# Reading a minibinder interface on NAD(P)H dehydrogenase

The target is an NAD(P)H dehydrogenase (quinone) from Bacillota, or possibly one domain of it.

Target sequence: MSKKILVINASPNRNGNTAHFVQTLLAGRHYETLNLVDYHFGGLGQVFAEDDFEEIYQAMVSADVLVFGSPMYWHTFAGPLKVLLDRIYVHEGTDDLAGKDLFFIIQGTAPSHESIASTDFIISRFAQIYGLNYKGKANYLSEIKALQAKL

The starting design is a minibinder of 67 residues: SREELEEEYKKMLKVKENSKEELEEFIKNFKTNKKYSEEEKQMMLFMMIMNVIDSEQILKELEEEIQ

This is the structural model for those sequences.
């Protein structure tokens, strides 16, 4: 059985450090990437007339494995990822995402222990609320091999 | 192993090269890009610059491990 893997890339770089960490995690596997920079969507209360959120959401629903990839700046993951997670609240109470595996790639120079812990907590709570199987995160290339074992 | 580190170093050099190309293209089209607000373009520019700086730091760390 072939698992359908979807990467949500929150970096404005399509082929930067985040993409490389993701490629390292998923080496030898087929996956699709949604680069959030290519989509136009607002937060709760700011939904645009031509808003791409539901397109992104339905792609997530169709996948078996989700990988969130983001750079870390100002002690947290990129704003577009935060906006996406906030918008998913409109589907709160459904089983749309339940049972999918979730992996988190988050990278930046010299992150504080607090930043690592807080971003991990946020993603773990998102996973808990929506019934995802959170497999863990990687902040450094050295952590990816252990994360690969959970694929 | 040393060989795995050297391979990763070469991959990261390519990543930095790709990142610089993406940054240069974004700068080239900065004024004419109407897909994003001015504020969004400034934040994207900042993030693309920081990505190159982060690649350089990763390369330095790999060099230290290889020695």

The site centers on the target loop from Ala10 to Gly16 and the helix that follows, which carries Asn17, His20 and Phe21. Around them lie Val37, a patch including Tyr73 and Trp74, the stretch from Gln107 to Thr109, and Leu141. The binder faces this surface with two helices and their connecting loop.

All structures and binding effects here are predicted from modelled interfaces, not measured. Each variant is built on the running best, initially the starting design, and compared with it. Substitutions always refer to binder residues.

## 1. M50E + N51Q

Both positions are on the binder's second helix. Met50 rests against the target's Tyr73, while Asn51 touches the target's Asn13 and hydrogen-bonds with its Asn17 through both side chain and backbone.

The variant gives a large loss of predicted affinity. It cannot be placed reliably on the target, so its new contacts are unknown. Glutamine keeps the amide but moves it one carbon farther out, which may spoil the bonding geometry, and glutamate puts a charge beside an aromatic ring. Either could be responsible.

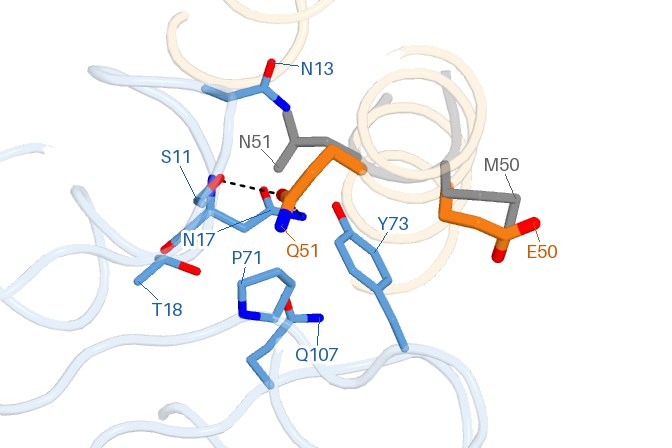
N51Q + M50E near the target's Asn13, Asn17 and Tyr73, with old side chains gray, new ones orange and target residues blue. Here and below, any dashes link polar atoms that lie close in one sampled model; some don't hold up in repeat predictions, and the text doesn't count them.

## 2. E8A + M43Q

Glu8, on the first helix, hydrogen-bonds to the target's His20 and leans on its Leu141. Met43, on the second, only grazes the target's Trp74.

It seems that this pair is strongly unfavorable to predicted binding. No dependable binding mode emerges. Alanine is short and has no side-chain hydrogen-bonding group, making it the likelier culprit, though a cost from Gln43 cannot be excluded.

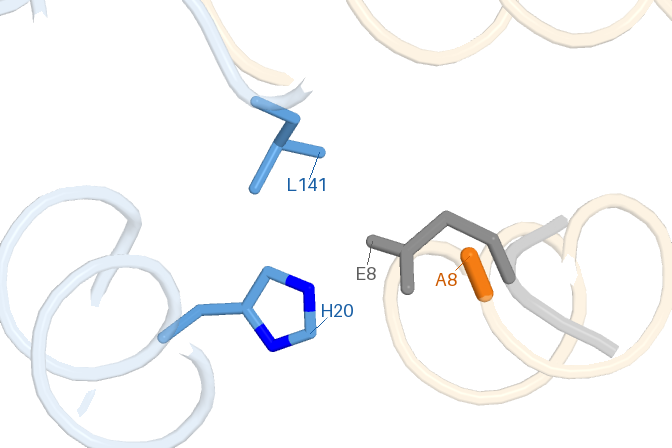
E8A beside the target's His20 and Leu141.

## 3. M12H + Y36N

Met12, on the first helix, lies against the target's His20. Tyr36, in the binder's loop, covers the target's Val37 and hydrogen-bonds to its backbone.

If we introduce these substitutions, we see much looser predicted binding. The modelled complex is too uncertain to interpret. Histidine may fit less easily than flexible methionine, and asparagine may be too short to reach the target backbone.

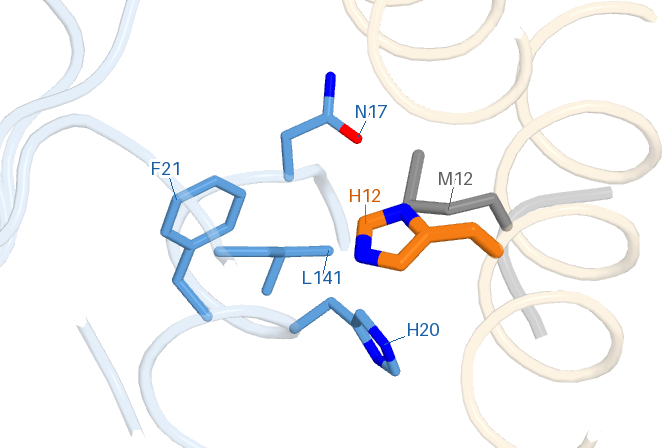
M12H with the target's Asn17, His20, Phe21 and Leu141.

## 4. E22M + K35R

Glu22, on the first helix, nestles against the target's Asn13 and Arg14, hydrogen-bonding to Asn13 and to the backbone of Arg14 and Asn15. Lys35, in the binder's loop, forms a salt bridge with the target's Asp38.

Predicted affinity falls steeply in this variant. Met22 still touches Asn13 but makes none of the hydrogen bonds, and Arg35 loses the bridge and sits near the target's similarly charged Arg14. A carboxylate is well suited to a loop presenting backbone NH groups, so its removal probably matters, perhaps alongside the charge repulsion.

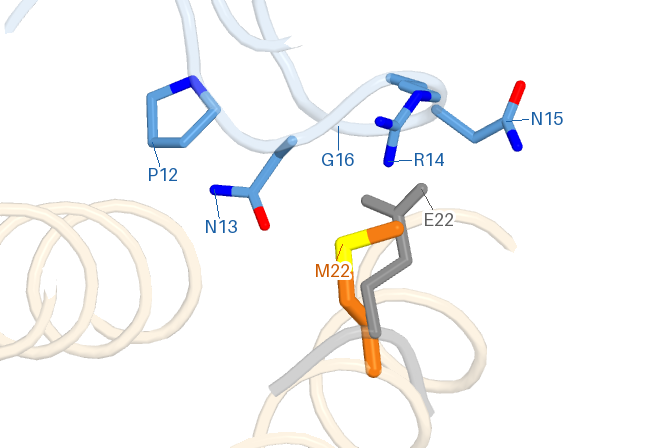
E22M against the target loop from Pro12 to Gly16.

## 5. E22D + S55N

Glu22 hydrogen-bonds into the target's Asn13 loop, and Ser55, on the second helix, hydrogen-bonds to the target's Asn17.

These substitutions appear highly unfavorable to modelled binding, and leave the binder's position unresolved. Aspartate keeps the charge with less reach, while asparagine needs more room than serine. Even chemically conservative changes may upset hydrogen bonds, which depend closely on distance and angle.

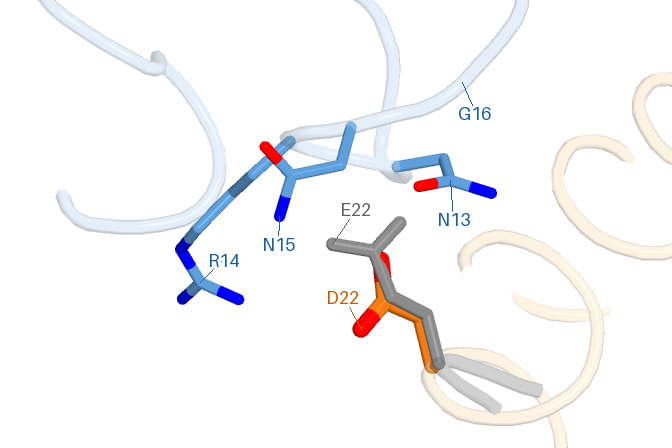
E22D beside the target's Asn13, Arg14, Asn15 and Gly16.

## 6. E8D + E22N

Both glutamates of this pair are on the first helix, with Glu8 at the target's His20 and Leu141, and Glu22 at its Asn13 loop.

With both shortened, we see far looser predicted binding. Asp8 makes no lasting contact with the target. Asn22 hydrogen-bonds to Asn13 and Asn15 but gives up the backbone bonds, and the binder's Lys35 loses its bridge to the target's Asp38. Reach plausibly matters at position 8, and bonds to the loop's side chains may be a poor substitute for bonds to its backbone.

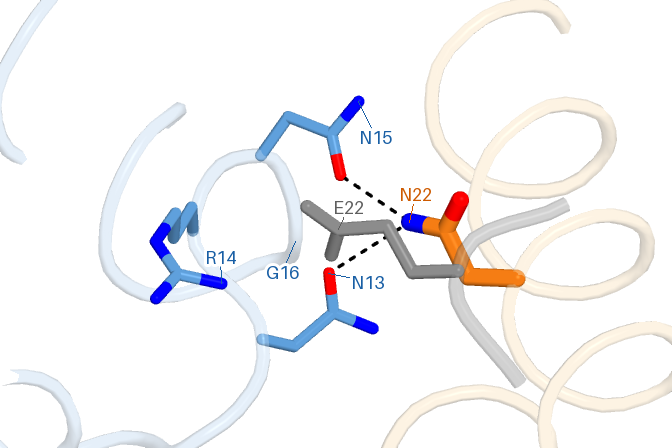
E22N with the target residues Asn13 to Gly16.

## 7. K35N + M50S

Lys35 pairs with the target's Asp38, and Met50 lies against its Tyr73.

The variant brings a large drop in predicted affinity, with no credible arrangement of the complex. Asparagine cannot form a salt bridge, and serine offers little nonpolar surface. Serine also favors a helix less than methionine does, so the cost could lie partly within the binder.

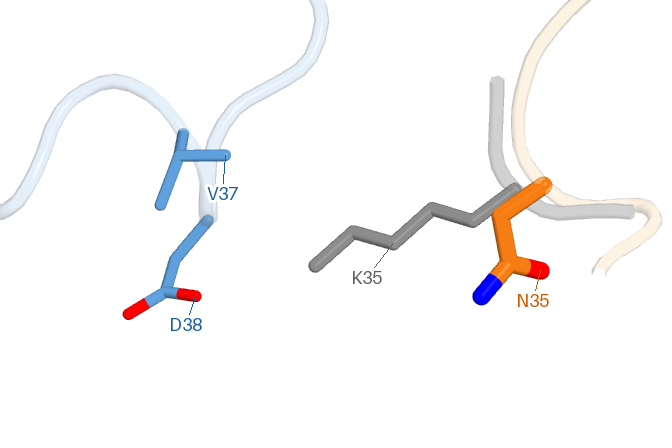
K35N near the target's Val37 and Asp38, with the variant superimposed on the earlier design's pose.

## 8. M47L + S55Y

On the second helix, Met47 contacts the target's Pro12 and Tyr73, while Ser55 bonds to its Asn17.

It seems that this combination is very unfavorable to computed binding. The model does not settle on a placement. Branched leucine may not fit where slender methionine does, and tyrosine adds considerable bulk near Asn17. Crowding at either position is a reasonable guess.

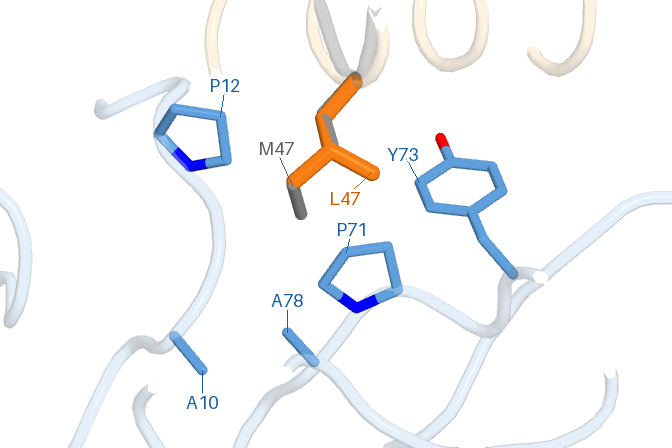
M47L among the target's Pro12, Pro71 and Tyr73, with the variant overlaid on the earlier design's pose.

## 9. N51E + S55N

Asn51 and Ser55, a helical turn apart, both hydrogen-bond to the target's Asn17.

If we replace them together, predicted binding becomes much looser. There is no trustworthy structure to inspect. Asparagine's amide can donate and accept hydrogen bonds, whereas glutamate's carboxylate only accepts and is longer in reach. That may be a poor match at position 51, and the larger residue at 55 could add to it.

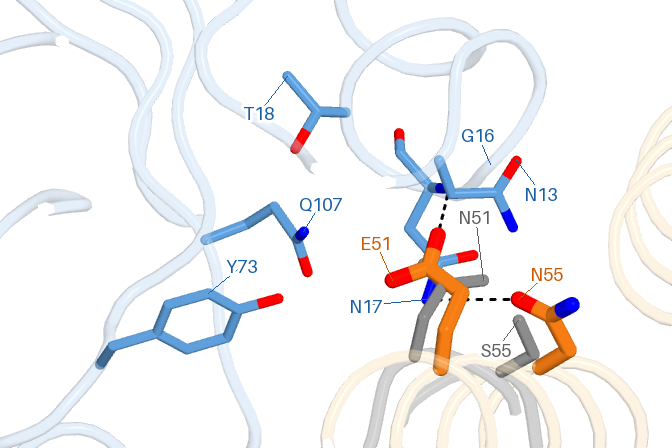
N51E + S55N around the target's Asn13, Gly16, Asn17 and Thr18.

## 10. F26H + I49V

Phe26 is on the first helix and Ile49 on the second. Neither keeps up any contact with the target.

This variant gives a gain in predicted affinity and becomes the running best. His26 and Val49 also stay clear of the target. Elsewhere, the binder's Asn18 now touches the target's Asn15, and Ser55 loses its bond to Asn17. The contacts do not really explain the gain. Smaller side chains might let the helices settle differently, but neither substitution can be credited alone.

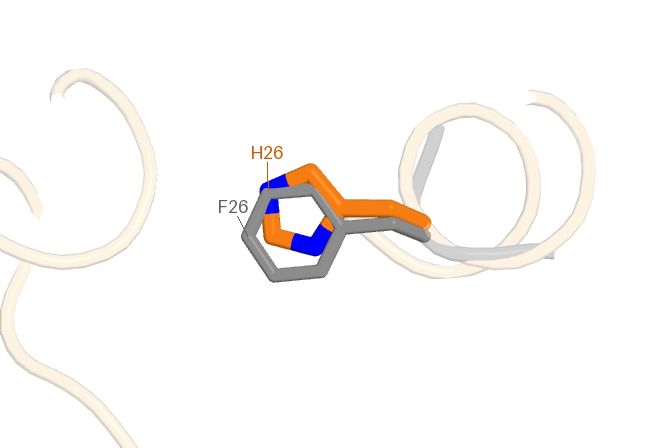
F26H, with no target residue near enough to be drawn.

## 11. E8Q + E22A

In the running best, which now carries F26H + I49V, Glu8 still meets the target's His20 and Leu141. Glu22 bonds to the target's Asn13 and Asn15 and to the loop backbone.

The pair appears strongly unfavorable to predicted binding. Gln8 keeps the His20 bond but leaves Leu141, while Ala22 disengages and the Asn18 contact disappears. The binder gains a salt bridge from Glu4 to the target's Lys145, a bond from Asp54 to the target's Thr109 backbone, and the Ser55 bond to Asn17. These additions apparently cannot compensate, with the lost grip on the loop the likeliest cause.

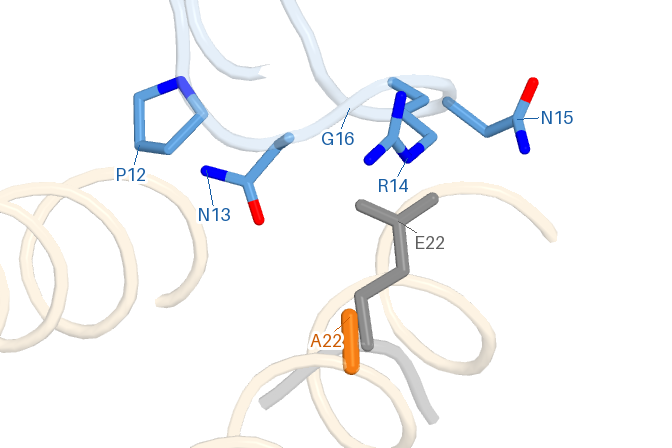
E22A facing the target residues Pro12 to Gly16.

## 12. E8Q + S19A

Glu8 engages the target's His20 and Leu141. Ser19, farther along the first helix, only brushes the target's Asn13, Asn15 and Gly16.

If we make these changes, we see much looser modelled binding, and the binder's location becomes uncertain. Glu22 is untouched this time, raising the possibility that position 8 needs its charge as well as its length. Losing the Ser19 hydroxyl could also matter.

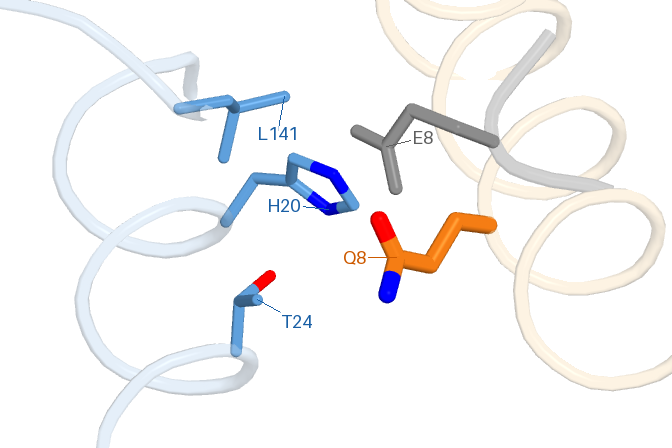
E8Q near the target's His20, Thr24 and Leu141.

## 13. M50S + D54N

Met50 touches the target's Tyr73, and Asp54, a turn along the second helix, hydrogen-bonds to its Thr109.

The result is a large predicted loss of affinity. Ser50 hardly reaches Tyr73, but Asn54 bonds to the target's Gln107 and Thr109 and lies against Gly108. The Ser55 bond returns, while Asn18 loses its contact and Lys35 leaves both the target's Asp38 and the repulsive Arg14. These mixed changes give no clear explanation, and show that added hydrogen bonds need not improve a prediction.

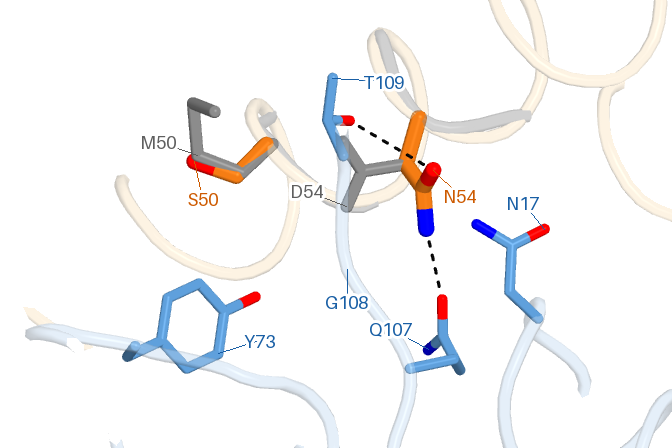
D54N + M50S with the target's Tyr73, Gln107, Gly108 and Thr109.

## 14. K35R + N51E

In the running best, Lys35 bridges to the target's Asp38 but also lies near its positive Arg14. Asn51 bonds to the target's Asn17 and touches its Asn13.

It seems that these substitutions are very unfavorable to predicted binding. No reliable complex is obtained. Each has appeared in an earlier losing pair, so the blame cannot be divided, though the result fits a need for a short, neutral amide at position 51.

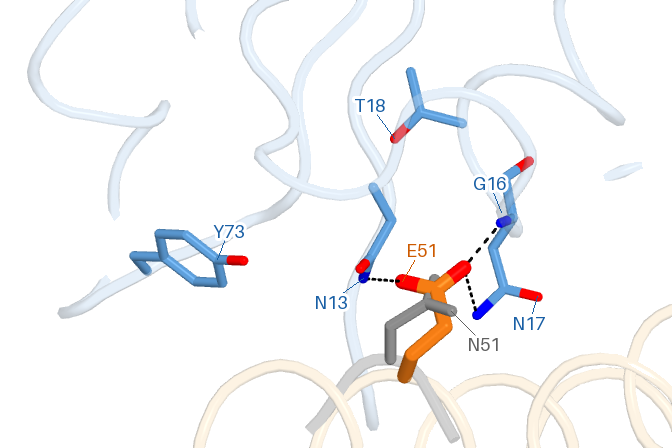
N51E beside the target's Asn13, Asn17 and Tyr73.

## 15. E8Q + E22K

Glu8 bonds to the target's His20, and Glu22 to its loop from Asn13 to Asn15.

Introducing both changes gives far looser computed binding, without a convincing placement. Lysine cannot accept hydrogen bonds from backbone NH groups and would bring positive charge toward the target's Arg14. That is a plausible cause, although Gln8 is again present.

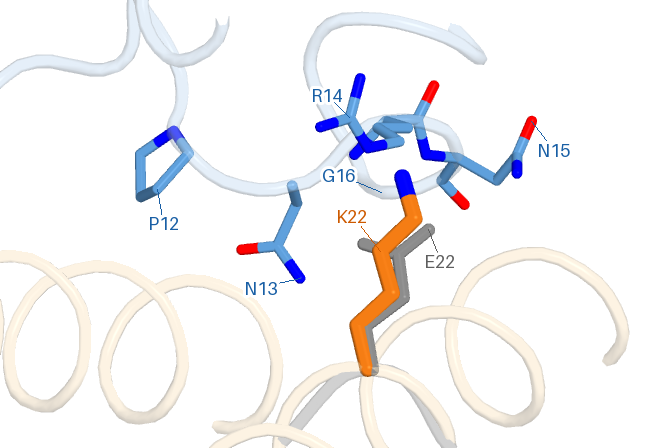
E22K at the target loop from Pro12 to Gly16, with the variant superimposed on the earlier design's pose.

## 16. M48W + M50V

On the second helix, Met48 sits against the target's Pro12 and Met50 against its Tyr73.

Predicted affinity drops sharply, and the geometry of the complex remains undetermined. Tryptophan may be too bulky beside Pro12, while valine is short and branches close to the backbone, which helices tolerate less well. Keeping both positions hydrophobic does not appear to be enough.

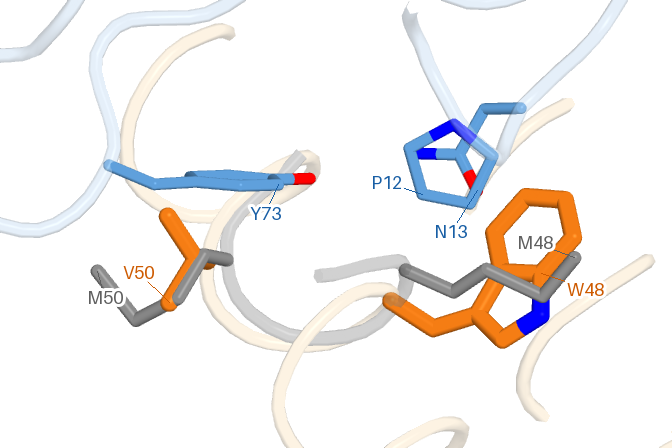
M48W + M50V near the target's Pro12, Asn13 and Tyr73.

## 17. Y36H + F46H

Tyr36 covers the target's Val37 and bonds to its backbone. Phe46, on the second helix, began against the target's Trp74 but meets Tyr73 in the running best.

This pair appears favorable to predicted binding, and the variant becomes the running best. His36 keeps the backbone bond, though it no longer covers Val37. His46 stays against Tyr73 and adds a hydrogen bond to it. The binder's Met43 now contacts Tyr73 as Met50 lets go, and Lys35 is no longer close to the target's Arg14.

Histidine offers a flat ring together with polar nitrogens, which plausibly suits a tyrosine partner. At position 36 it may retain reach that asparagine lacked. Either substitution, or the relief of repulsion, could account for the gain.

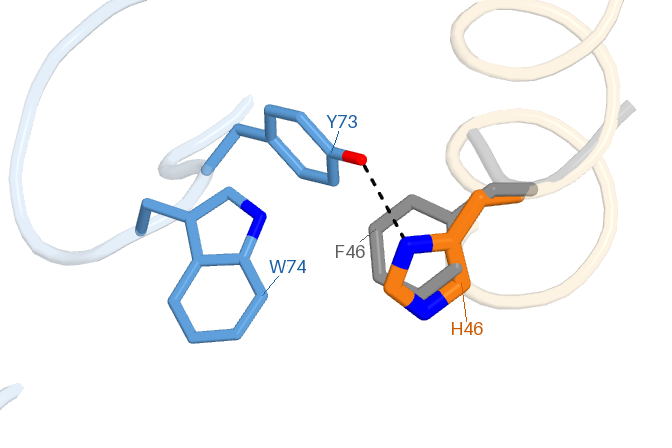
F46H beside the target's Tyr73 and Trp74.

## 18. E8I + M44K

The running best now also carries Y36H + F46H. Its Glu8 contacts the target's His20 and Leu141, and its Met44, on the second helix, contacts the target's Pro12 and Val37.

If we introduce this pair, we see much looser predicted binding. The modelled arrangement is unreliable. Isoleucine cannot supply the hydrogen bond to His20, and lysine brings a charge to a nonpolar patch, so both changes are plausible liabilities.

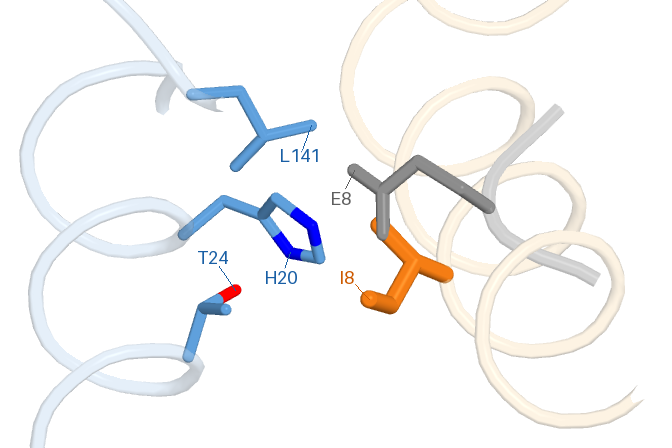
E8I with the target's His20, Thr24 and Leu141.

## What this target wants from a binder

The overall best is variant 17, which carries F26H + Y36H + F46H + I49V and is predicted to bind far better than the starting design.

Final sequence: SREELEEEYKKMLKVKENSKEELEEHIKNFKTNKKHSEEEKQMMLHMMVMNVIDSEQILKELEEEIQ

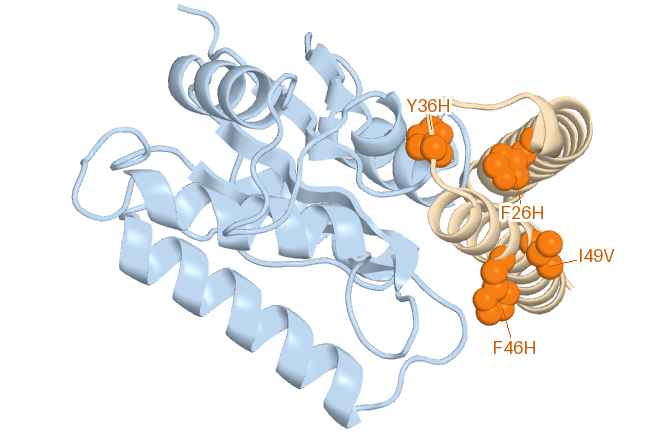
The whole final complex, with the target pale blue, the binder pale orange and the side chains that differ from the start as orange spheres.

The predictions favor keeping the binder's main polar contacts: Glu22 reaching into the target's Asn13 loop, Glu8 at its His20 and Leu141, and the short amide of Asn51 at its Asn17. Every variant that alters one of these fares much worse, though always with a second substitution present. Binder residues Lys11, Met12 and Val15 add packing around the target's His20, while Asp54, Gln57 and Ile58 extend the interface to its Thr109 and Phe21.

Over the target's Pro12, Val37 and Tyr73, the predictions favor flexible, nonpolar side chains, supplied by Met43, Met44, Met47 and Met48. They also favor histidines at binder positions 36 and 46, bonding to the Val37 backbone and to Tyr73, and the His26 and Val49 pair away from the interface. Met50 is worth keeping even though its Tyr73 contact is dispensable, since no variant replacing it improves.

The predictions argue against shortening or neutralizing Glu8 and Glu22, lengthening Asn51, enlarging Ser55, adding charge or bulk among the methionines, and bringing positive charge toward the target's Arg14. Because all substitutions come in pairs, these preferences for individual positions remain inferences.